# Nanobody design review: a Bacteroidota DUF1842 domain-containing protein

Target, a DUF1842 domain-containing protein from Bacteroidota: MEIEIFTICDHAQDTGGKLFIIGTFDMINSPAFPMVYPAFTIAGRMRFSRKEIGEHSFRIRALDPQGKELIQPIEGQIGIGEPAPFADYASTNFVINLQQVKLEYPGTYTFELYIDEEWKTGLKLMAIKPQ

Starting nanobody, numbered sequentially along the chain: QVQLVETGGGLVQAGGSLRLSCAASGNISSIRTMGWFRQAPGKQRELVAAITSSGLRIYADSVKGRFTISRDNTKGSVYLQMNSLKPEDTAVYYCAADVRGRVYPNYDYWGRGTQVTVSS

Backbone model:
């Protein structure tokens, strides 16, 4: 399996199997910490081969600059069925909205994606207190 | 428009099981995500479980291993099998549906809710 898309953004939706992703970002600024970030979205697309038909575990962790869980881990299962005719993979999208996220410290926040308990990818969000 | 009607709530002893059902009607082909939320008195509404049209199922940590969400896309129905129930599972349970494929809390359509009470 492979991760085709994994990002954070202002808005995303899955309409008819197409991901609409608006306003990706990697940095936020705040005059003060702690702060509460009103809303953002984690969006992705994953590809599974024919050999990977069946159930898979799914986990997203979000960590603050001190390695503490920013939110409860997002955990679930993915049921992968038969790919379309002539396709050698099946795709699945996810759109996960987060609201009222407390950012305790400035620094680097990390978002990690695990499939079948194996780390697949990560991304970083920089929270900055400008001068 | 989508309408959602929950059934299957009630009173059960701790350790027991319940199965919640949610029937969707109207433009059910537009629904991308269905989910169950719950709200206990004095607490904020929380996601219990969600299932997307692509087969992703997500559970709150407090119910993982005990609750199972399933979906009948043909009927536009979603189900929540609740096993090993605890008094802390006592809440009003809401069915919700989202046409934008989102998992967390701002779904487009909501049912009226069904009461689940777990006695000690």
């Amino acid at each position: 399996m492979e991760i085709e898309i994994f990002t954070i953004c202002d808005h995303a939706q899955d309409t008819g199997g197409k991901l609409f992703i608006i306003g990706t970002f990697d940095m936020i600024n705040s005059p003060a910490f702690p702060m509460v970030y009103p809303a953002f979205t984690i969006a992705g697309r994953m590809r599974f081969s024919r050999k990977e038909i069946g159930e898979h575990s799914f986990r997203i962790r979000a960590l603050d600059p001190q390695g503490k869980e920013l939110i409860q881990p997002i955990e679930g299962q993915i049921g992968i069925g038969e790919p379309a005719p002539f396709a050698d993979y099946a795709s699945t999208n996810f759109v996960i909205n987060l609201q009222q996220v407390k950012l305790e410290y400035p620094g680097t926040y990390t978002f990690e994606l695990y499939i079948d308990e194996e780390w697949k990818t990560g991304l970083k969000l920089m929270a900055i207190k400008p001068q | 428009q989508v309408q959602l009607v929950e059934t299957g709530g009630g009173l059960v002893q701790a350790g027991g099981s319940l199965r919640l059902s949610c029937a969707a009607s109207g433009n059910i082909s537009s629904i991308r995500t269905m989910g169950w939320f719950r709200q206990a008195p004095g607490k904020q509404r929380e996601l219990v479980a969600a299932i997307t049209s692509s087969g992703l199922r997500i559970y709150a940590d407090s119910v993982k291993g005990r609750f199972t969400i399933s979906r009948d896309n043909t009927k536009g129905s979603v189900y929540l099998q609740m096993n090993s129930l605890k008094p802390e599972d006592t809440a009003v349970y809401y069915c919700a549906a989202d046409v934008r494929g989102r998992v967390y809390p701002n779904y487009d359509y909501w049912g009226r809710g069904t009461q689940v009470t777990v006695s000690s």

All structures here are computed, and every verdict on binding comes from a prediction about the interface, not a measurement.

## The CDR1 and CDR3 contacts

Variant 1 combines R32H and Y104K, and predicted affinity falls sharply. In the starting design, the binder's R32 in CDR1 forms a salt bridge with target D14, while Y104 in CDR3 rests against target I74 and I96. Histidine is shorter than arginine and mostly uncharged, and lysine brings a charge to a hydrophobic patch. Either could be costly, but the variant cannot be placed reliably on the target, so their effects remain unresolved.

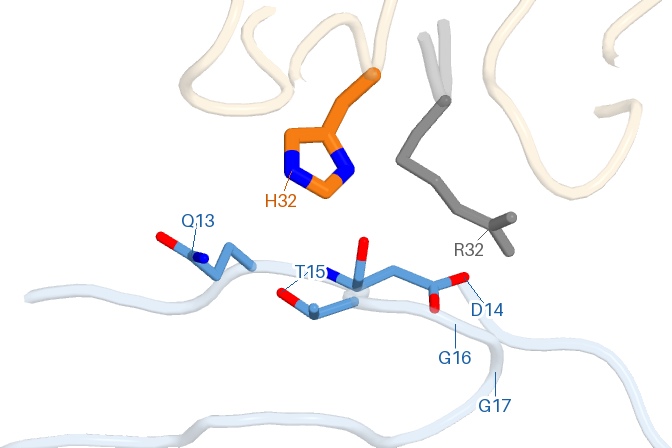
R32H near target Q13, D14 and T15, with the old side chain in gray, the new one in orange and target residues in blue. The close-ups each come from a single predicted structure, whose polar contacts are dashed; the text goes by what most predictions agree on, which may be fewer bonds.

Variant 2, G101F with Y104W, is predicted to be severely damaging. The binder's G101 in CDR3 only grazes target D14 and V95, and Y104 lies on the two target isoleucines. Both swaps add bulk, which may crowd the loop off the surface, although the modelled complex is too uncertain to show this.

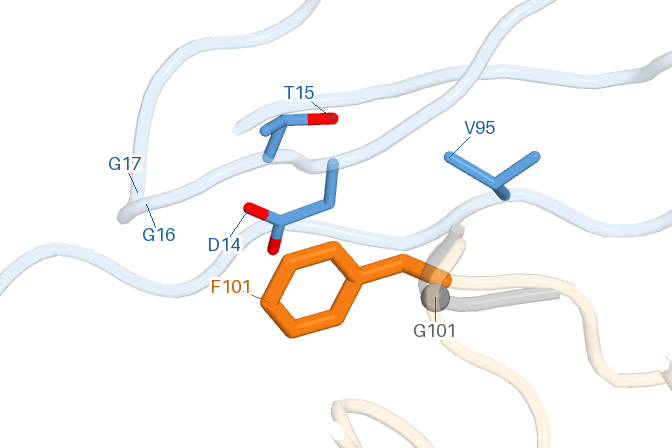
G101F near target D14 and V95, with the variant laid onto the earlier design's pose.

## Along the target's strands

Variant 3 makes the single swap G55N in CDR2, which is predicted to boost binding. The binder's glycine forms a backbone hydrogen bond with target G79. Asparagine preserves that bond and lays its side chain against G79 as well. It also tolerates many backbone angles usually reserved for glycine, so it plausibly adds contact without straining the turn. Elsewhere, binder V103 gains a backbone hydrogen bond to target N97 and leaves I96, and binder K64 stops leaning on target E75. G55N enters the baseline.

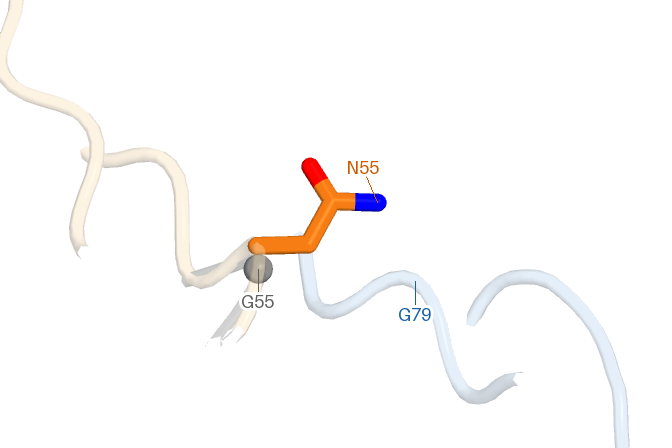
G55N beside target G79.

Variant 4, Y104R, is a poorer predicted binder than this baseline. The binder's tyrosine covers target I74 and I96, whereas arginine lies against N97 instead. The likely cost is the lost hydrophobic contact, since a flexible, charged side chain is a weak substitute for a ring on these isoleucines.

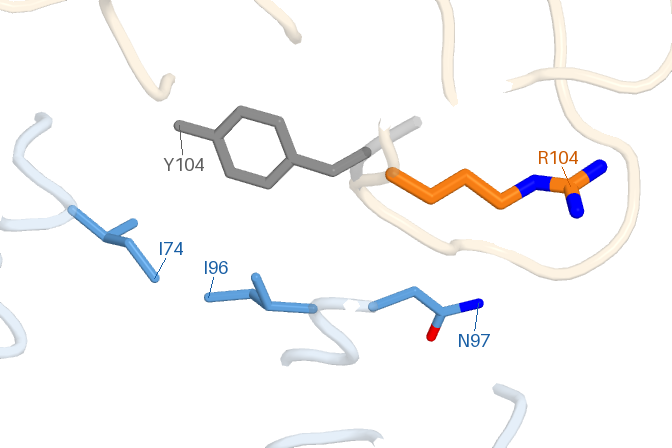
Y104R with target I74, I96 and N97.

Variant 5 pairs R32T with V103A and is predicted to diminish binding greatly. In this baseline, binder R32 only brushes target D14 and G16, and threonine keeps just a faint contact with D14. The binder's A103 retains valine's backbone hydrogen bond to target V95 but loses the one to N97, and neighbouring Y104 comes away from target I96. This suggests a looser CDR3, though the loss cannot be assigned to one swap.

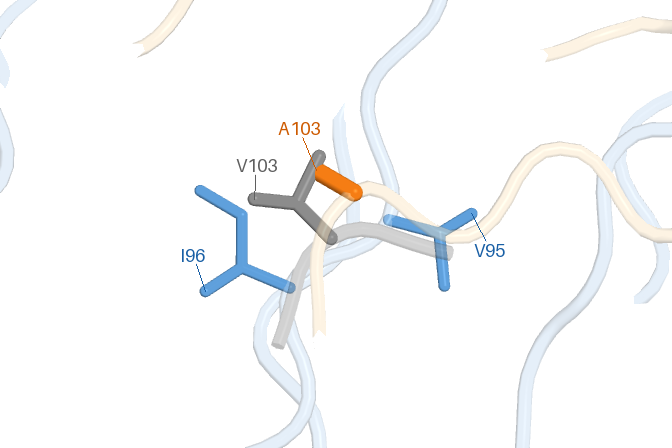
V103A beside target V95 and I96.

With N55Q and R57G, variant 6 shows a steep fall in predicted affinity. The binder's N55 sits against target G79, and R57 supplies both a salt bridge to target E55 and a backbone hydrogen bond to Q77. Glycine cannot form the salt bridge and makes the backbone more flexible, while glutamine may fit the turn less well than asparagine. No dependable binding mode emerges to test either explanation.

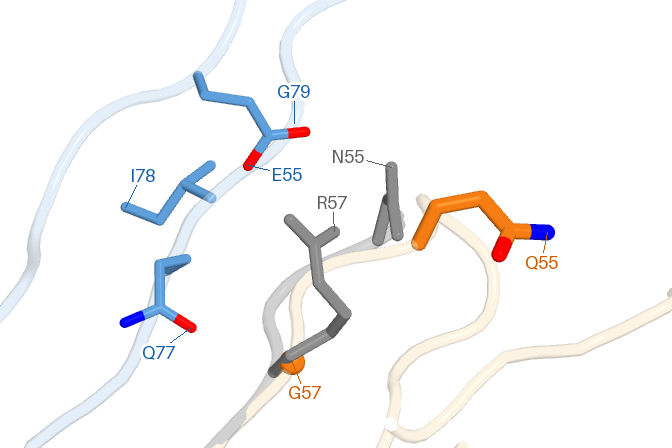
R57G and N55Q near target E55, Q77 and G79, with the variant laid onto the earlier design's pose.

Variant 7 carries N55L and R102M, a pair predicted to be strongly deleterious. In the baseline, binder N55 meets target G79 and R102 in CDR3 stretches over target V95 and N97. Both swaps replace a polar side chain with a hydrophobic one, perhaps a poor match for exposed backbone and amide groups. The variant's placement is uncertain, so its contacts offer no explanation.

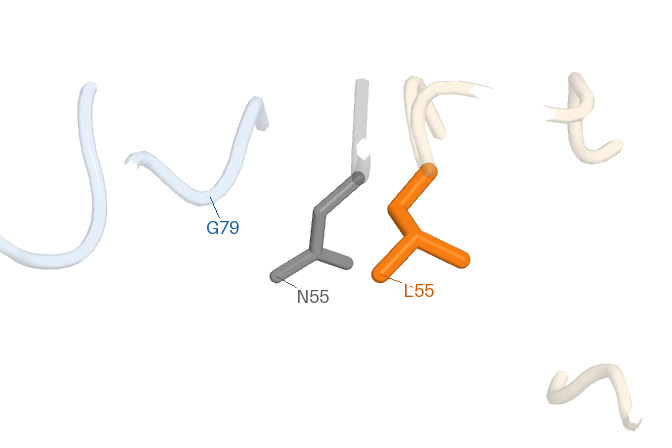
N55L beside target G79.

## The loop residues facing target D14

Variant 8 tries G101F alone, and it is a far poorer predicted binder, with no convincing arrangement on the target. Here the binder's position 101 is isolated, which suggests that this swap could account for the outcome of variant 2 by itself. Glycine's light contact with target D14 and V95 need not mean there is space to fill. The loop may depend on its small size or its backbone freedom.

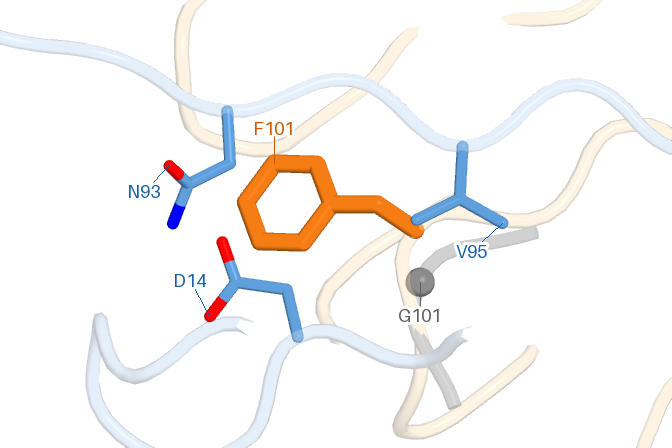
G101F among target D14, N93 and V95.

Variant 9, G101P plus Y104M, is predicted to be highly damaging. Proline restricts the binder's backbone near target D14 and V95 and removes a backbone hydrogen bond donor. Methionine remains hydrophobic but gives up the ring that covers target I74 and I96. The modelled complex is unreliable, and the result fits a need for glycine at 101 without isolating it.

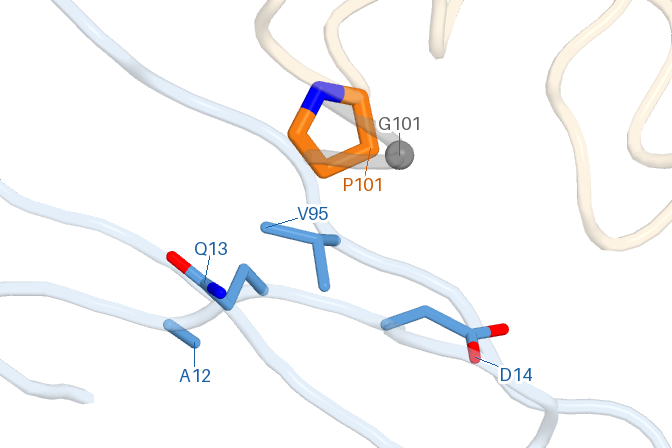
G101P near target Q13, D14 and V95.

For variant 10, the swaps are R32G and S54I, and predicted affinity drops heavily. Both original binder residues make only glancing contacts: R32 with target D14 and G16, and S54 in CDR2 with target G79, T92 and N93. Glycine could loosen CDR1, and branched isoleucine could crowd the CDR2 turn. With no trustworthy structure for the variant, both ideas are conjecture.

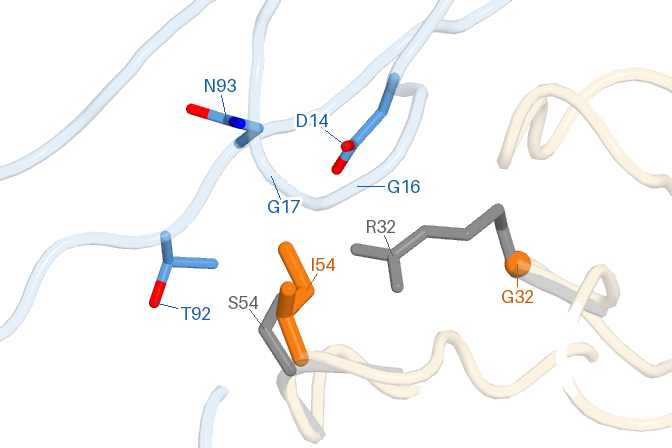
S54I and R32G near target D14, G16, T92 and N93, with the variant laid onto the earlier design's pose.

## CDR2 and its neighbouring loops

Variant 11, Y59L in CDR2, is predicted to be neutral. The binder's Y59 makes a backbone hydrogen bond with target E75, which leucine only skims. Binder S54 gains a hydrogen bond to target T92, binder I58 moves from target I74 to F58, and binder V103 trades its backbone bond with target N97 for contact with I96. These gains and losses appear to cancel, and the baseline keeps Y59.

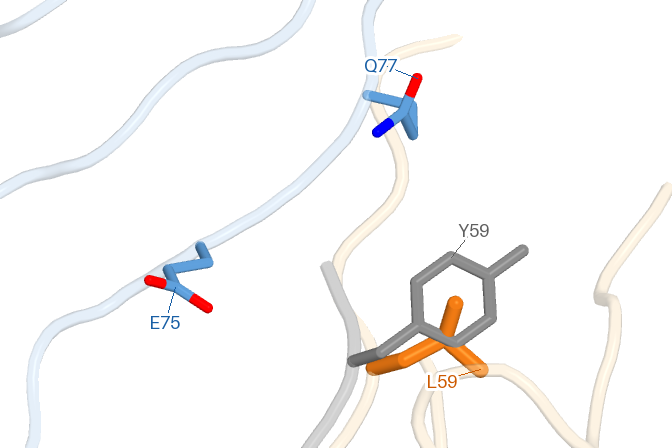
Y59L beside target E75 and Q77.

Variant 12 brings together R32Q and S54G, and predicted affinity rises. Where the binder's arginine made slight contact, Q32 nestles against target Q13 and D14 and hydrogen bonds to the D14 backbone. G54 replaces serine's marginal contacts with a hydrogen bond from its own backbone to target T92.

The whole binder also shifts. Its S53 now hydrogen bonds to target D14, N55 exchanges its packing against target G79 for a hydrogen bond to that residue's backbone, and L56 reaches target G76. Binder I58 leaves target I74, and Y59 loses its backbone bond to target E75. A neutral amide and a smaller turn may together allow a closer polar fit, but neither swap is tested alone. Both join the baseline.

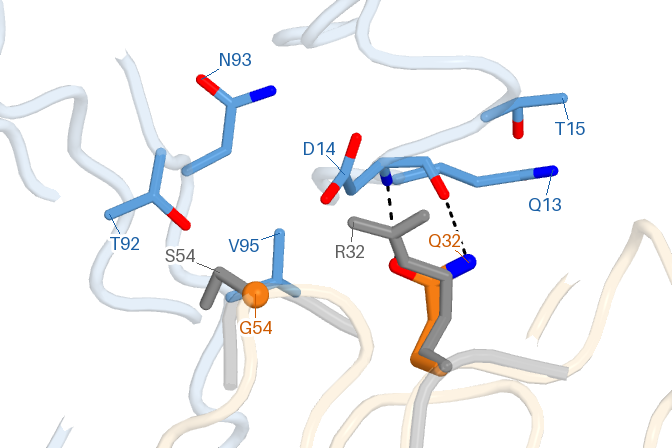
R32Q and S54G near target Q13, D14 and T92, with the old binder laid onto the new pose.

Variant 13 introduces G54T and Y104R, which are predicted to diminish binding substantially. The binder's T54 touches and hydrogen bonds to target T92, in place of glycine's backbone bond. R104 reaches target I74, whereas Y104 in this baseline only grazes target Q72.

Despite these local contacts, the binder moves again. Q32 loses its contact with target Q13 and its bond to the D14 backbone, and S53 also lets go of D14. Binder R100 takes up contacts with Q13 and D14, but binder D61 approaches the like charge of target E75. The disrupted polar network is a plausible cause, and either swap could be responsible.

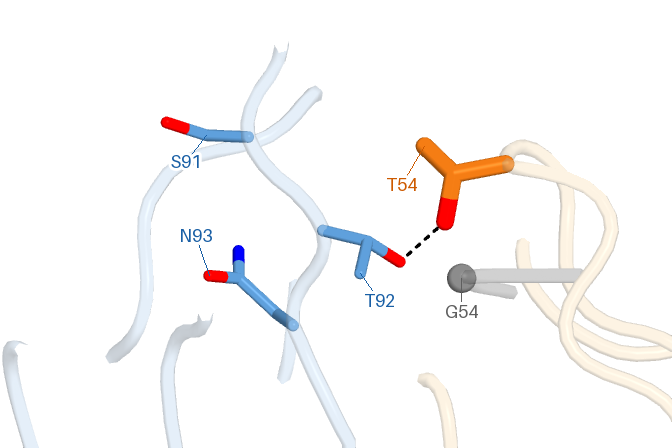
G54T beside target S91, T92 and N93.

## CDR3 beside target I96 and N97

Variant 14, V103L with P105K, is predicted to be strongly beneficial. In the shifted baseline, neither of the binder's original residues holds a steady contact with the target. L103 now settles against target I96, while K105 still has no consistent partner. Leucine's longer reach suits this hydrophobic spot and offers the most visible explanation. Removing proline may also relax the loop, however, so the credit stays with the pair. Both are carried into the baseline.

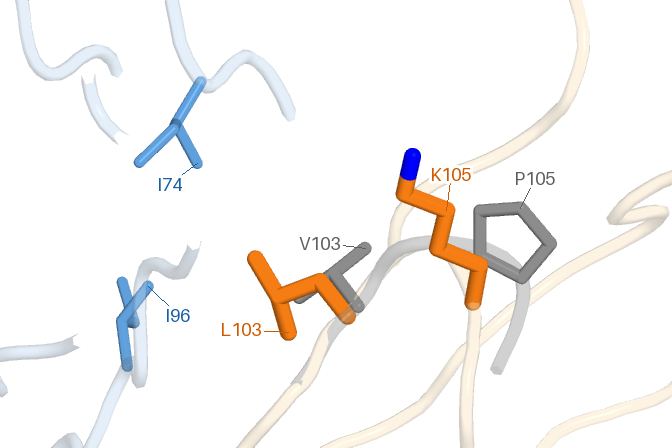
V103L and P105K near target I74 and I96.

Variant 15 swaps in G54V and R57S and is a much poorer predicted binder. Valine puts a branched side chain where the binder's G54 backbone bonds to target T92. Serine is too short and lacks the charge to replace R57's salt bridge with target E55, though it could in principle keep the backbone bond to Q77. The complex cannot be modelled with confidence. Each position has appeared in earlier unfavourable pairs, but neither is isolated.

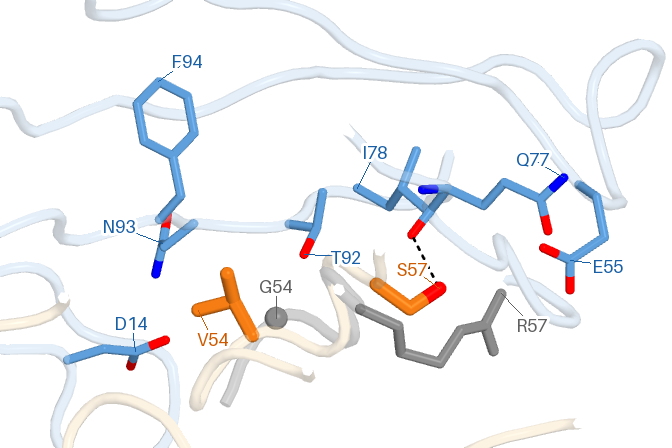
R57S and G54V near target E55, Q77 and T92.

Variant 16, R100T in CDR3, is predicted to be tolerated, with essentially no change in binding. Arginine and threonine both lie against target N97, and binder N106 gains a hydrogen bond to target Q99. This contact seems not to need a long or charged side chain. The baseline retains R100.

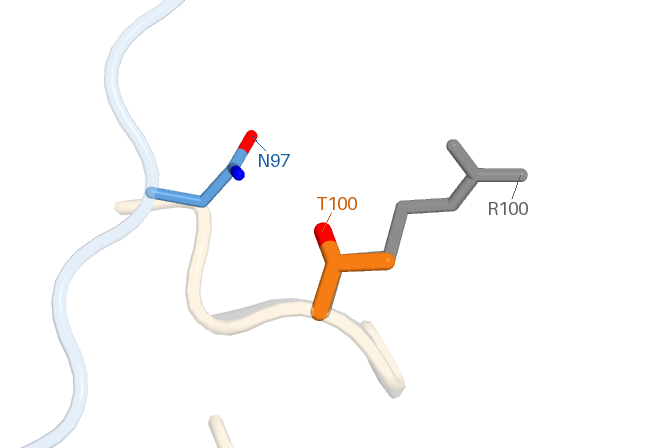
R100T beside target N97.

## What this target wants from a binder

The best design is variant 14, which carries R32Q, S54G, G55N, V103L and P105K. It is a far better predicted binder than the start, and its interface is modelled with confidence.

Its sequence is: QVQLVETGGGLVQAGGSLRLSCAASGNISSIQTMGWFRQAPGKQRELVAAITSGNLRIYADSVKGRFTISRDNTKGSVYLQMNSLKPEDTAVYYCAADVRGRLYKNYDYWGRGTQVTVSS

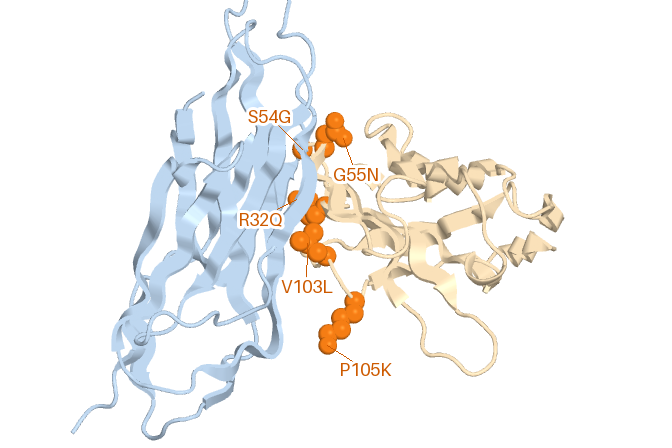
The whole final complex, with the target in pale blue, the binder in pale orange and the side chains that differ from the start as orange spheres.

The predictions favor a binder that hydrogen bonds to the exposed backbone of the target's strands. In CDR2, this means glycine at 54 next to target T92, asparagine at 55 bonding to target G79, and a hydrophobic L56 over target F58 and G76. R57 pairs with the backbone of target Q77 and supplies a long, positive side chain for target E55. Around target Q13 and D14, the favored design uses neutral hydrogen bond partners, Q32 and S53.

In CDR3, the predictions favor keeping G101, whose backbone bonds to target N97, with R102 lying over target N97 and Q99. Leucine at 103 provides hydrophobic contact with target I96 and is favored together with K105. Binder positions 59 and 100 each tolerate the one alternative tried.

The clearest things to avoid, on the evidence of single swaps, are phenylalanine at binder position 101 and arginine at 104 when that position covers the target's isoleucines. Branched side chains at 54, short ones at 57, and glutamine or leucine at 55 are also disfavored in the predictions, though only as members of paired swaps.